Side-chain changes in a minibinder against a PadR family regulator

The target was a PadR family transcriptional regulator from Bacillales, possibly a single domain of it. All structures and binding outcomes described here came from computational prediction, not measurement.

Target sequence: MNGLSYALLAMLVRKPCSGYELAKMMEVFWQAKHSQIYPLLAKLEEQALLTSENVEQTGKPNKKIYHITDSGRQTLKNWTSKSPALPVARDEFLIKAYALSLSELSTAKRLFHDRIAYYQTTSETRKAKIASIIEESGGRVPEFGELQFGRYIVHNRKLKMEEEEIKWCNWVLSLLDPADTN

Starting design: SMTKEEVVERLRELKRRYQEAKANGSDEEELDDYADEMYQIYAEFMKSDPEAAEEIYEEILEDLE

Structure prediction before any mutation:
């Protein structure tokens, strides 16, 4: 079982989901391709860690909904009690930043401005997601024993990371052109 | 189970319907359902012919990612 398998099981603990919903939800962890997710869901079903149901829809394509099983819950519970592996993160942008002196100044500024714009957009979407989690939780921050707790703290962490990335980019831009940061 | 040709034909028809629904302003949930069905067919075919499934993915499905 790999990290993607555990992520799919973890997301199904709260509610049944389609494969497409699970792919959207994966973004809080890392970007996973549908071509990786759908075959893996089939394998997890073969292992009886989840089941599926086909939901027929009038005037719409049929929808396949996955449900975590008791075996899936136990497998996930056992895994969560183990120490996590060290994170492995690769960020192409950091490599480009490391070699930044090979770039023209205007190119370097564009790289950082584009990254700011990207994270401004994602952080606004993240704030809306966190607000919706709070609303779904009765207008209050979820407590430890509630199904929304883990989802809340992980999205909250990601927001902090997205905001810190913007701060870092602005700091680099101040080094590239001190007059522009005034 | 479906042959490679049957999978390609089905996926191209679903993709056409997806593109038509998108052009007509269908909501995101309906578009998601079309995509879900295409990826389910892909995953089922992957069980029987992984190499052919990868070729089909690259030809038909990759641009949906």
């Amino acid at each position: 079982m790999n990290g993607l398998s555990y992520a799919l099981l973890a997301m199904l603990v709260r509610k049944p989901c389609s494969g497409y919903e699970l792919a959207k939800m994966m973004e809080v962890f890392w970007q996973a391709k549908h071509s990786q997710i759908y075959p893996l869901l089939a394998k997890l079903e073969e292992q009886a860690l989840l089941t599926s149901e086909n939901v027929e829809q009038t005037g719409k394509p049929n929808k396949k909904i996955y449900h975590i099983t008791d075996s899936g819950r136990q497998t996930l519970k056992n895994w969560t009690s183990k120490s996590p592996a060290l994170p492995v993160a690769r960020d192409e942008f950091l490599i480009k930043a490391y070699a930044l002196s090979l770039s023209e100044l205007s190119t370097a500024k564009r790289l950082f401005h584009d990254r700011i714009a990207y994270y401004q957009t994602t952080s606004e979407t993240r704030k809306a997601k966190i607000a919706s989690i709070i609303e779904e939780s009765g207008g209050r921050v979820p407590e430890f024993g509630e199904l929304q707790f883990g989802r809340y703290i992980v999205h909250n962490r990601k927001l902090k990371m997205e905001e810190e990335e913007i701060k870092w980019c602005n700091w680099v831009l101040s080094l590239l052109d001190p007059a522009d940061t005034n | 189970s479906m042959t490679k040709e049957e999978v390609v034909e089905r996926l191209r028809e679903l993709k056409r319907r997806y593109q038509e629904a998108k052009a007509n302003g269908s909501d995101e949930e309906e578009l998601d359902d079309y995509a879900d069905e295409m990826y389910q067919i892909y995953a089922e075919f992957m069980k029987s012919d992984p190499e052919a499934a990868e070729e089909i993915y690259e030809e038909i499905l990759e641009d949906l990612e």

The 65-residue binder met the target mainly through its second helix. At one end, binder Glu28, Glu29, Asp32 and Asp33 formed salt bridges with target Lys24 or Lys63. Farther along, binder Tyr39, Gln40, Tyr42 and Ala43 lay against a helical stretch spanning target His34 to Pro39. The binder's last residue, Glu65, hydrogen-bonded to target His34 and Ser35. Each round mutated the working design, meaning the best one so far.

Round 1. The Tyr34Gln variant was predicted to bind less avidly than the starting design. Binder Tyr34 had rested on target Pro61, which glutamine only grazed, and binder Asp33 lost its packing there too. An aromatic face probably suited the proline ring better than a flexible amide did.

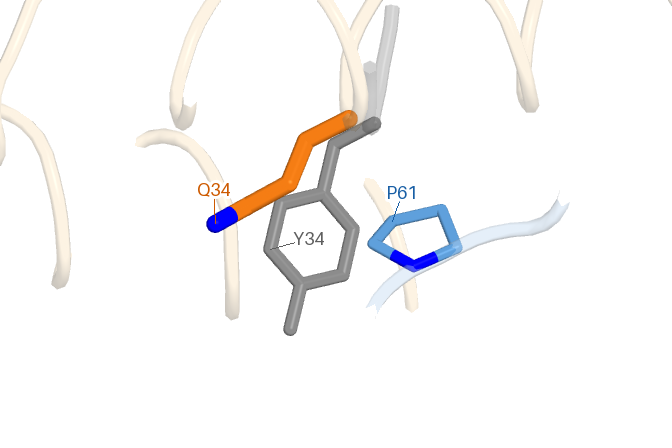
Tyr34Gln beside target Pro61, with the old side chain gray, the new one orange and target residues blue. These views use one predicted model apiece and draw its polar contacts as dashes; the description keeps to bonds found in a majority of the models.

Round 2. For Tyr42Asn/Glu65Tyr, the forecast was a steep decline in affinity. Binder Tyr42 had covered target Ser35 and Pro39, while Glu65 had hydrogen-bonded to target His34 and Ser35. The variant could not be placed reliably, so lost ring surface and a lost carboxylate both remained possible causes.

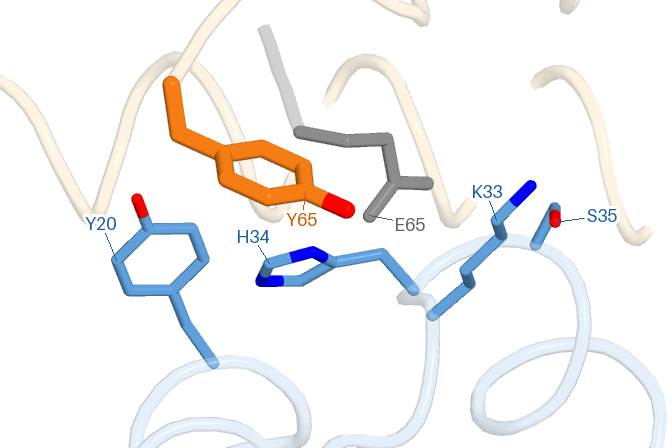
Glu65Tyr, with the variant laid onto the earlier pose, near target Tyr20, Lys33, His34 and Ser35.

Round 3. Following Ala35Tyr/Tyr42Leu, predicted binding was reduced. Binder Ala35 had touched target Tyr20, but the tyrosine lay against target His34 and Tyr38, and Leu42 found no lasting contact. The binder shifted, gaining some hydrogen bonds but losing others, along with the salt bridge from its Asp32 to target Lys24. Crowding at 35 or poorer coverage at 42 could have been responsible.

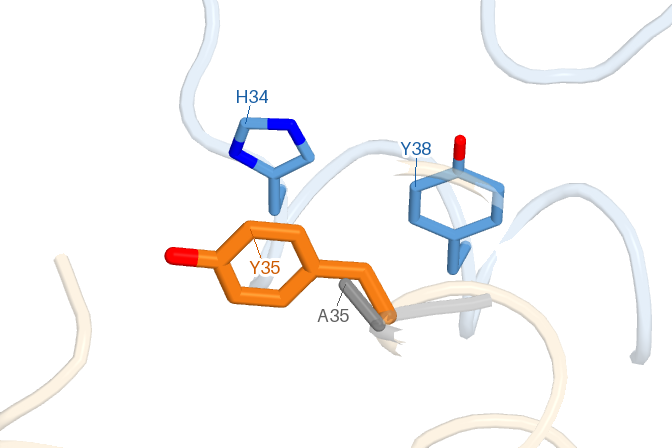
Ala35Tyr, with the old binder laid onto the new pose, near target His34 and Tyr38.

Round 4. Modeling suggested that, upon Tyr39His/Gln40Ala, the binder lost much of its affinity. Both original side chains had leaned on target Tyr38, and binder Gln40 had also hydrogen-bonded to target Tyr66. No dependable pose emerged. Shrinking both neighbors plausibly hollowed out the interface, though their effects could not be separated.

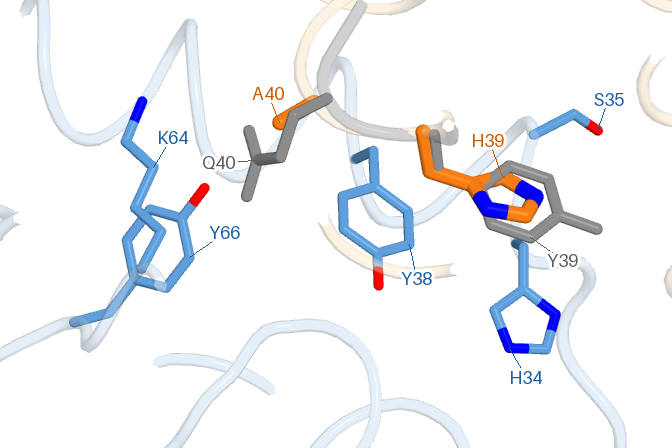
Tyr39His/Gln40Ala with target His34, Ser35, Tyr38, Lys64 and Tyr66.

Round 5. The Glu65Phe variant was expected to bind far less avidly than the working design. Phenylalanine lay against target Tyr20 and His34, but the glutamate's hydrogen bonds to target His34 and Ser35 were gone. Nonpolar contact apparently could not replace a carboxylate accepting bonds from backbone and side-chain donors.

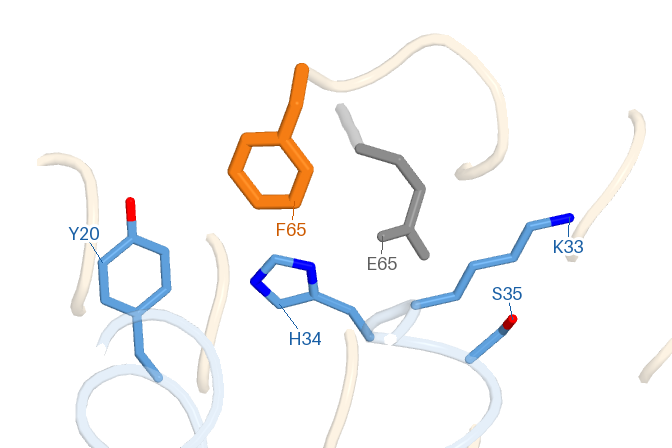
Glu65Phe among target Tyr20, Lys33, His34 and Ser35.

Round 6. For Met46Glu, the prediction was a decline in affinity. Binder Met46 had made no persistent contact, and glutamate merely brushed target Pro39. A charge beside a nonpolar ring may have been costly, but the contacts offered little explanation.

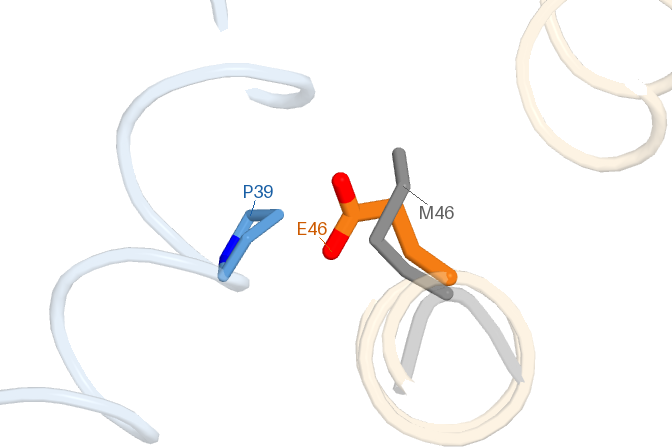
Met46Glu near target Pro39.

Round 7. Following Ala35Val/Glu65Asp, predicted binding was enhanced, and this became the working design. Binder Val35 touched target Tyr20, as alanine had. Asp65 kept the glutamate's contacts and added a hydrogen bond to the side chain of target Ser35, so the shorter carboxylate may have fitted better. Binder Asp32 also gained a hydrogen bond to target Tyr20, and binder Tyr39 reached target Ser35. Neither mutation was tested alone.

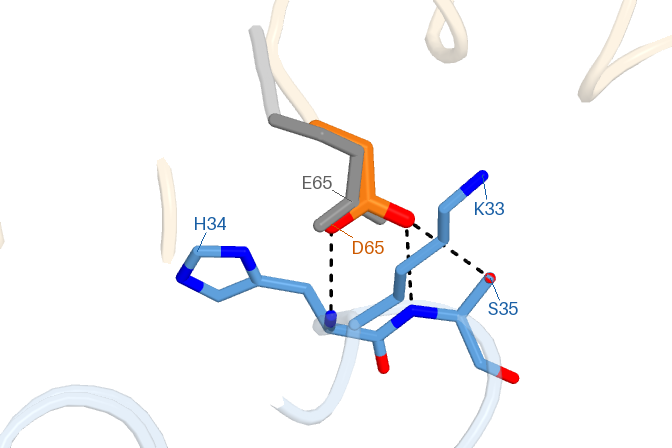
Glu65Asp with target Lys33, His34 and Ser35.

Round 8. Modeling suggested that, upon Gln40Asn/Glu58Asp, the binder retained about the same affinity. Binder Asn40 preserved the packing on target Tyr38 and Lys64 and the hydrogen bond to target Tyr66, so either amide seemed adequate. Position 58, in the binder's third helix, remained off the interface. The pair was not kept.

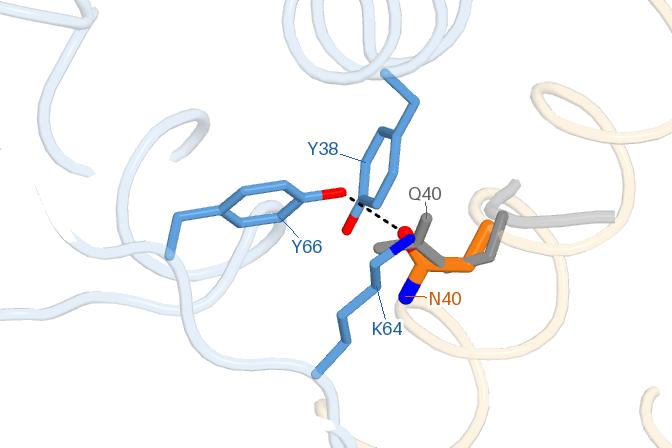
Gln40Asn with target Tyr38, Lys64 and Tyr66.

Round 9. The Tyr39Leu variant was predicted to bind much less avidly than the working design. Leucine still met target His34 and Tyr38 but missed target Ser35, to which binder Asp65 also lost a hydrogen bond. Binder Ala43 came off target Pro39. Hydrophobicity alone seemed insufficient where a broad ring had been.

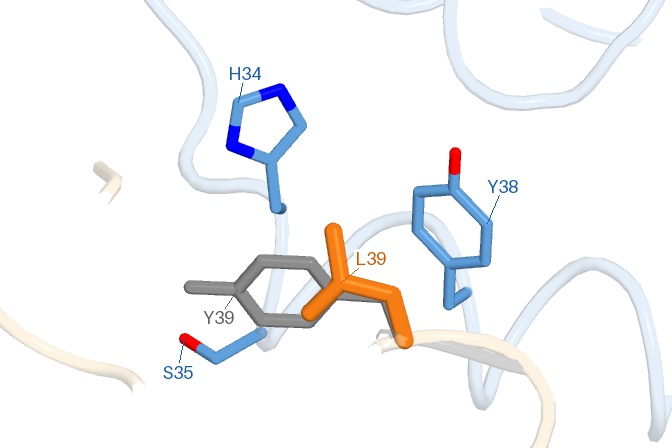
Tyr39Leu with target His34, Ser35 and Tyr38.

Round 10. For Glu30Leu/Tyr42Trp, the computed affinity improved, and both mutations were carried forward. Binder Glu30 had lacked a steady partner, whereas leucine lay against target Lys60, presumably along its hydrocarbon stem. Trp42 covered target Ser35 and Pro39 as tyrosine had, but with a larger ring. Either could have supplied the gain.

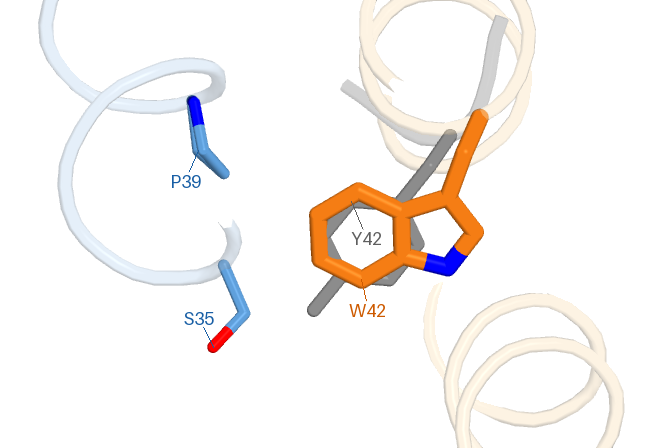
Tyr42Trp against target Ser35 and Pro39.

Round 11. Following Leu30Glu/Ala43Asp, predicted binding was sharply reduced. The restored binder Glu30 scarcely reached target Lys60. Asp43 sat against target Tyr38 and Pro39, as alanine had, probably burying a charge without a partner. That penalty could not be separated from the loss of the leucine.

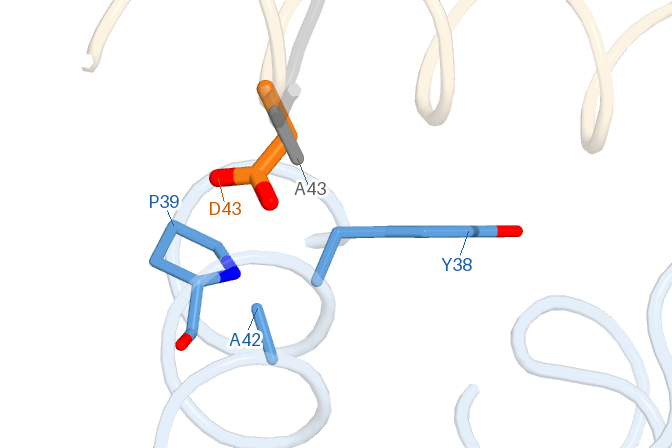
Ala43Asp with target Tyr38, Pro39 and Ala42.

Round 12. Modeling suggested that, upon Tyr39Trp, the binder gained affinity, and the variant became the working design. In the preceding model, binder Tyr39 had contacted target His34 and Tyr38, while tryptophan spanned target Ser35 as well. Together with the leucine result, this pointed to a preference for a wide aromatic surface.

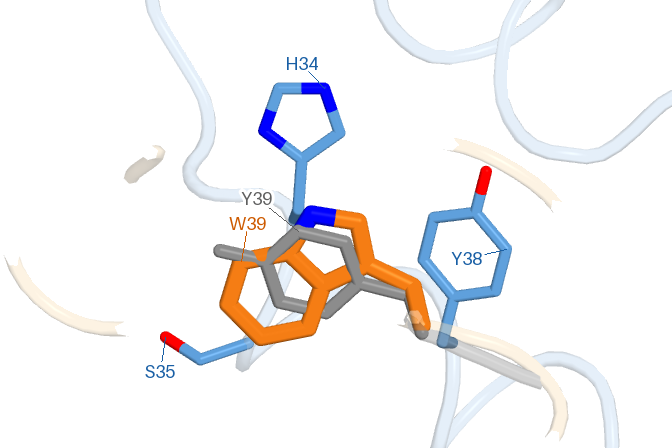
Tyr39Trp against target His34, Ser35 and Tyr38.

Round 13. The Val35Ala/Glu54Gln variant was expected to bind about as well as the working design, which stayed in place. Binder Ala35 still touched target Tyr20, and position 54 had no steady contact either way. Elsewhere, a salt bridge to target Lys60 appeared, while hydrogen bonds to the backbone of target Asn62 and Ser35 dropped out. Valine thus seemed dispensable, hinting that Asp65 had mattered more in round 7.

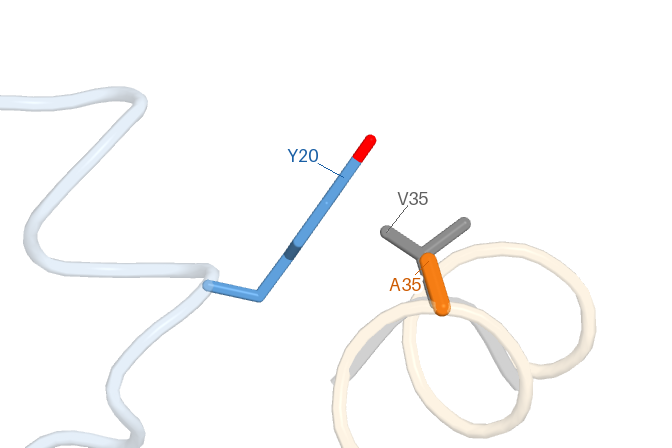
Val35Ala beside target Tyr20.

Round 14. For Ala43Lys/Lys47His, the forecast was a decline in affinity. Binder Lys43 kept contact with target Tyr38 but traded target Pro39 for Ala42 and approached the positive charge of target Lys64. Binder His47 lost a marginal contact with target Ala42. Bulk and repulsion at 43 offered the likelier explanation, though this was not isolated.

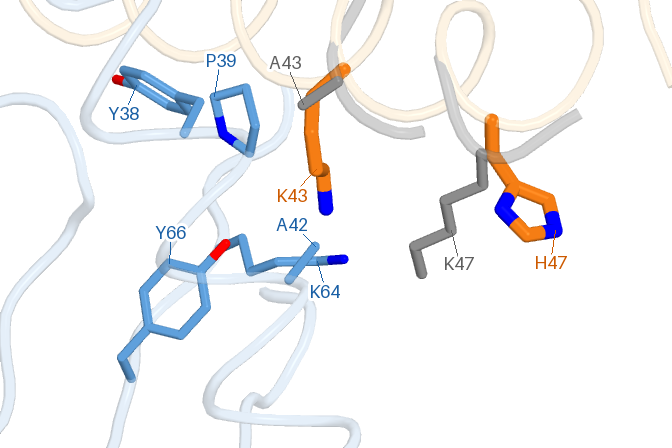
Ala43Lys/Lys47His with target Tyr38, Pro39, Ala42, Lys64 and Tyr66.

Round 15. Following Leu30Asn/Asp65Met, predicted binding was greatly reduced. Binder Asn30 replaced packing on target Lys60 with a hydrogen bond. Met65 bonded to target His34 only through its own backbone, abandoning the aspartate's network with target His34 and Ser35. This echoed round 5, although position 30 may have contributed.

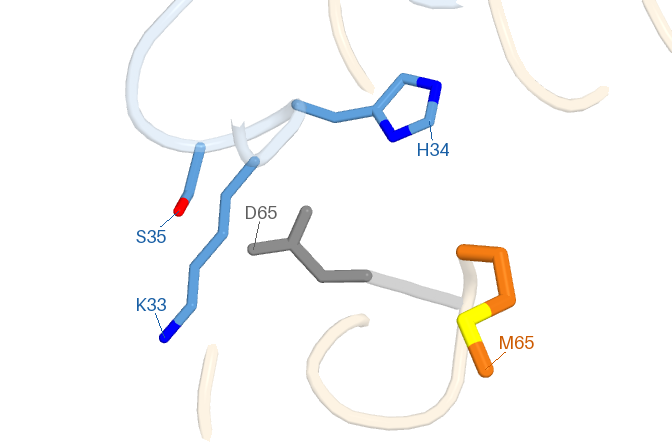
Asp65Met with target Lys33, His34 and Ser35.

The best design overall came from round 12 and carried Glu30Leu/Ala35Val/Tyr39Trp/Tyr42Trp/Glu65Asp. It was predicted to bind far better than the starting design, with a confidently modeled interface.

Final design: SMTKEEVVERLRELKRRYQEAKANGSDEELLDDYVDEMWQIWAEFMKSDPEAAEEIYEEILEDLD

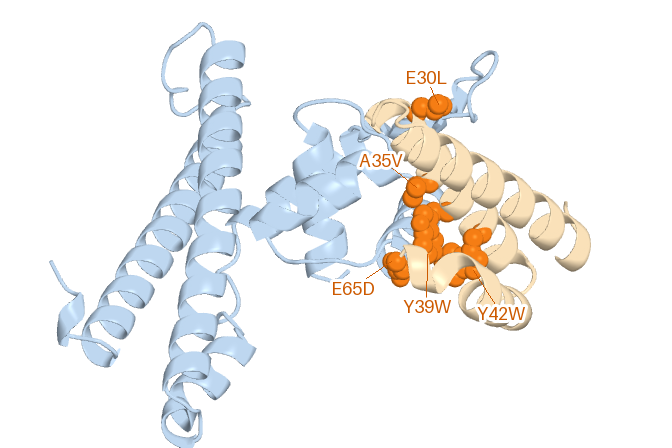
The final complex, with the target pale blue, the binder pale orange and side chains that differ from the start as orange spheres.

The predictions favored aromatic coverage of the target helix from His34 to Pro39. Tryptophan did best at binder position 39 and also featured at 42 in the best design, while variants with smaller residues at either position fared worse. Binder position 65 called for a carboxylate, probably aspartate, facing target His34 and Ser35. Tyrosine suited binder position 34 against target Pro61, either amide served at 40 beside target Tyr66, and small nonpolar residues fitted at 35 and 43. Leucine at 30 belonged to an improved pair but was never tested alone.

Binder Glu28, Glu29, Asp32 and Asp33 paired with target lysines in the final model, and Asp36 and Glu37 added hydrogen bonds, though none was varied. The predictions argued against replacing the carboxylate at 65 with a hydrophobic side chain, placing leucine at 39 or glutamate at 46 and, less certainly, introducing a bulky ring at 35 or either charge at 43.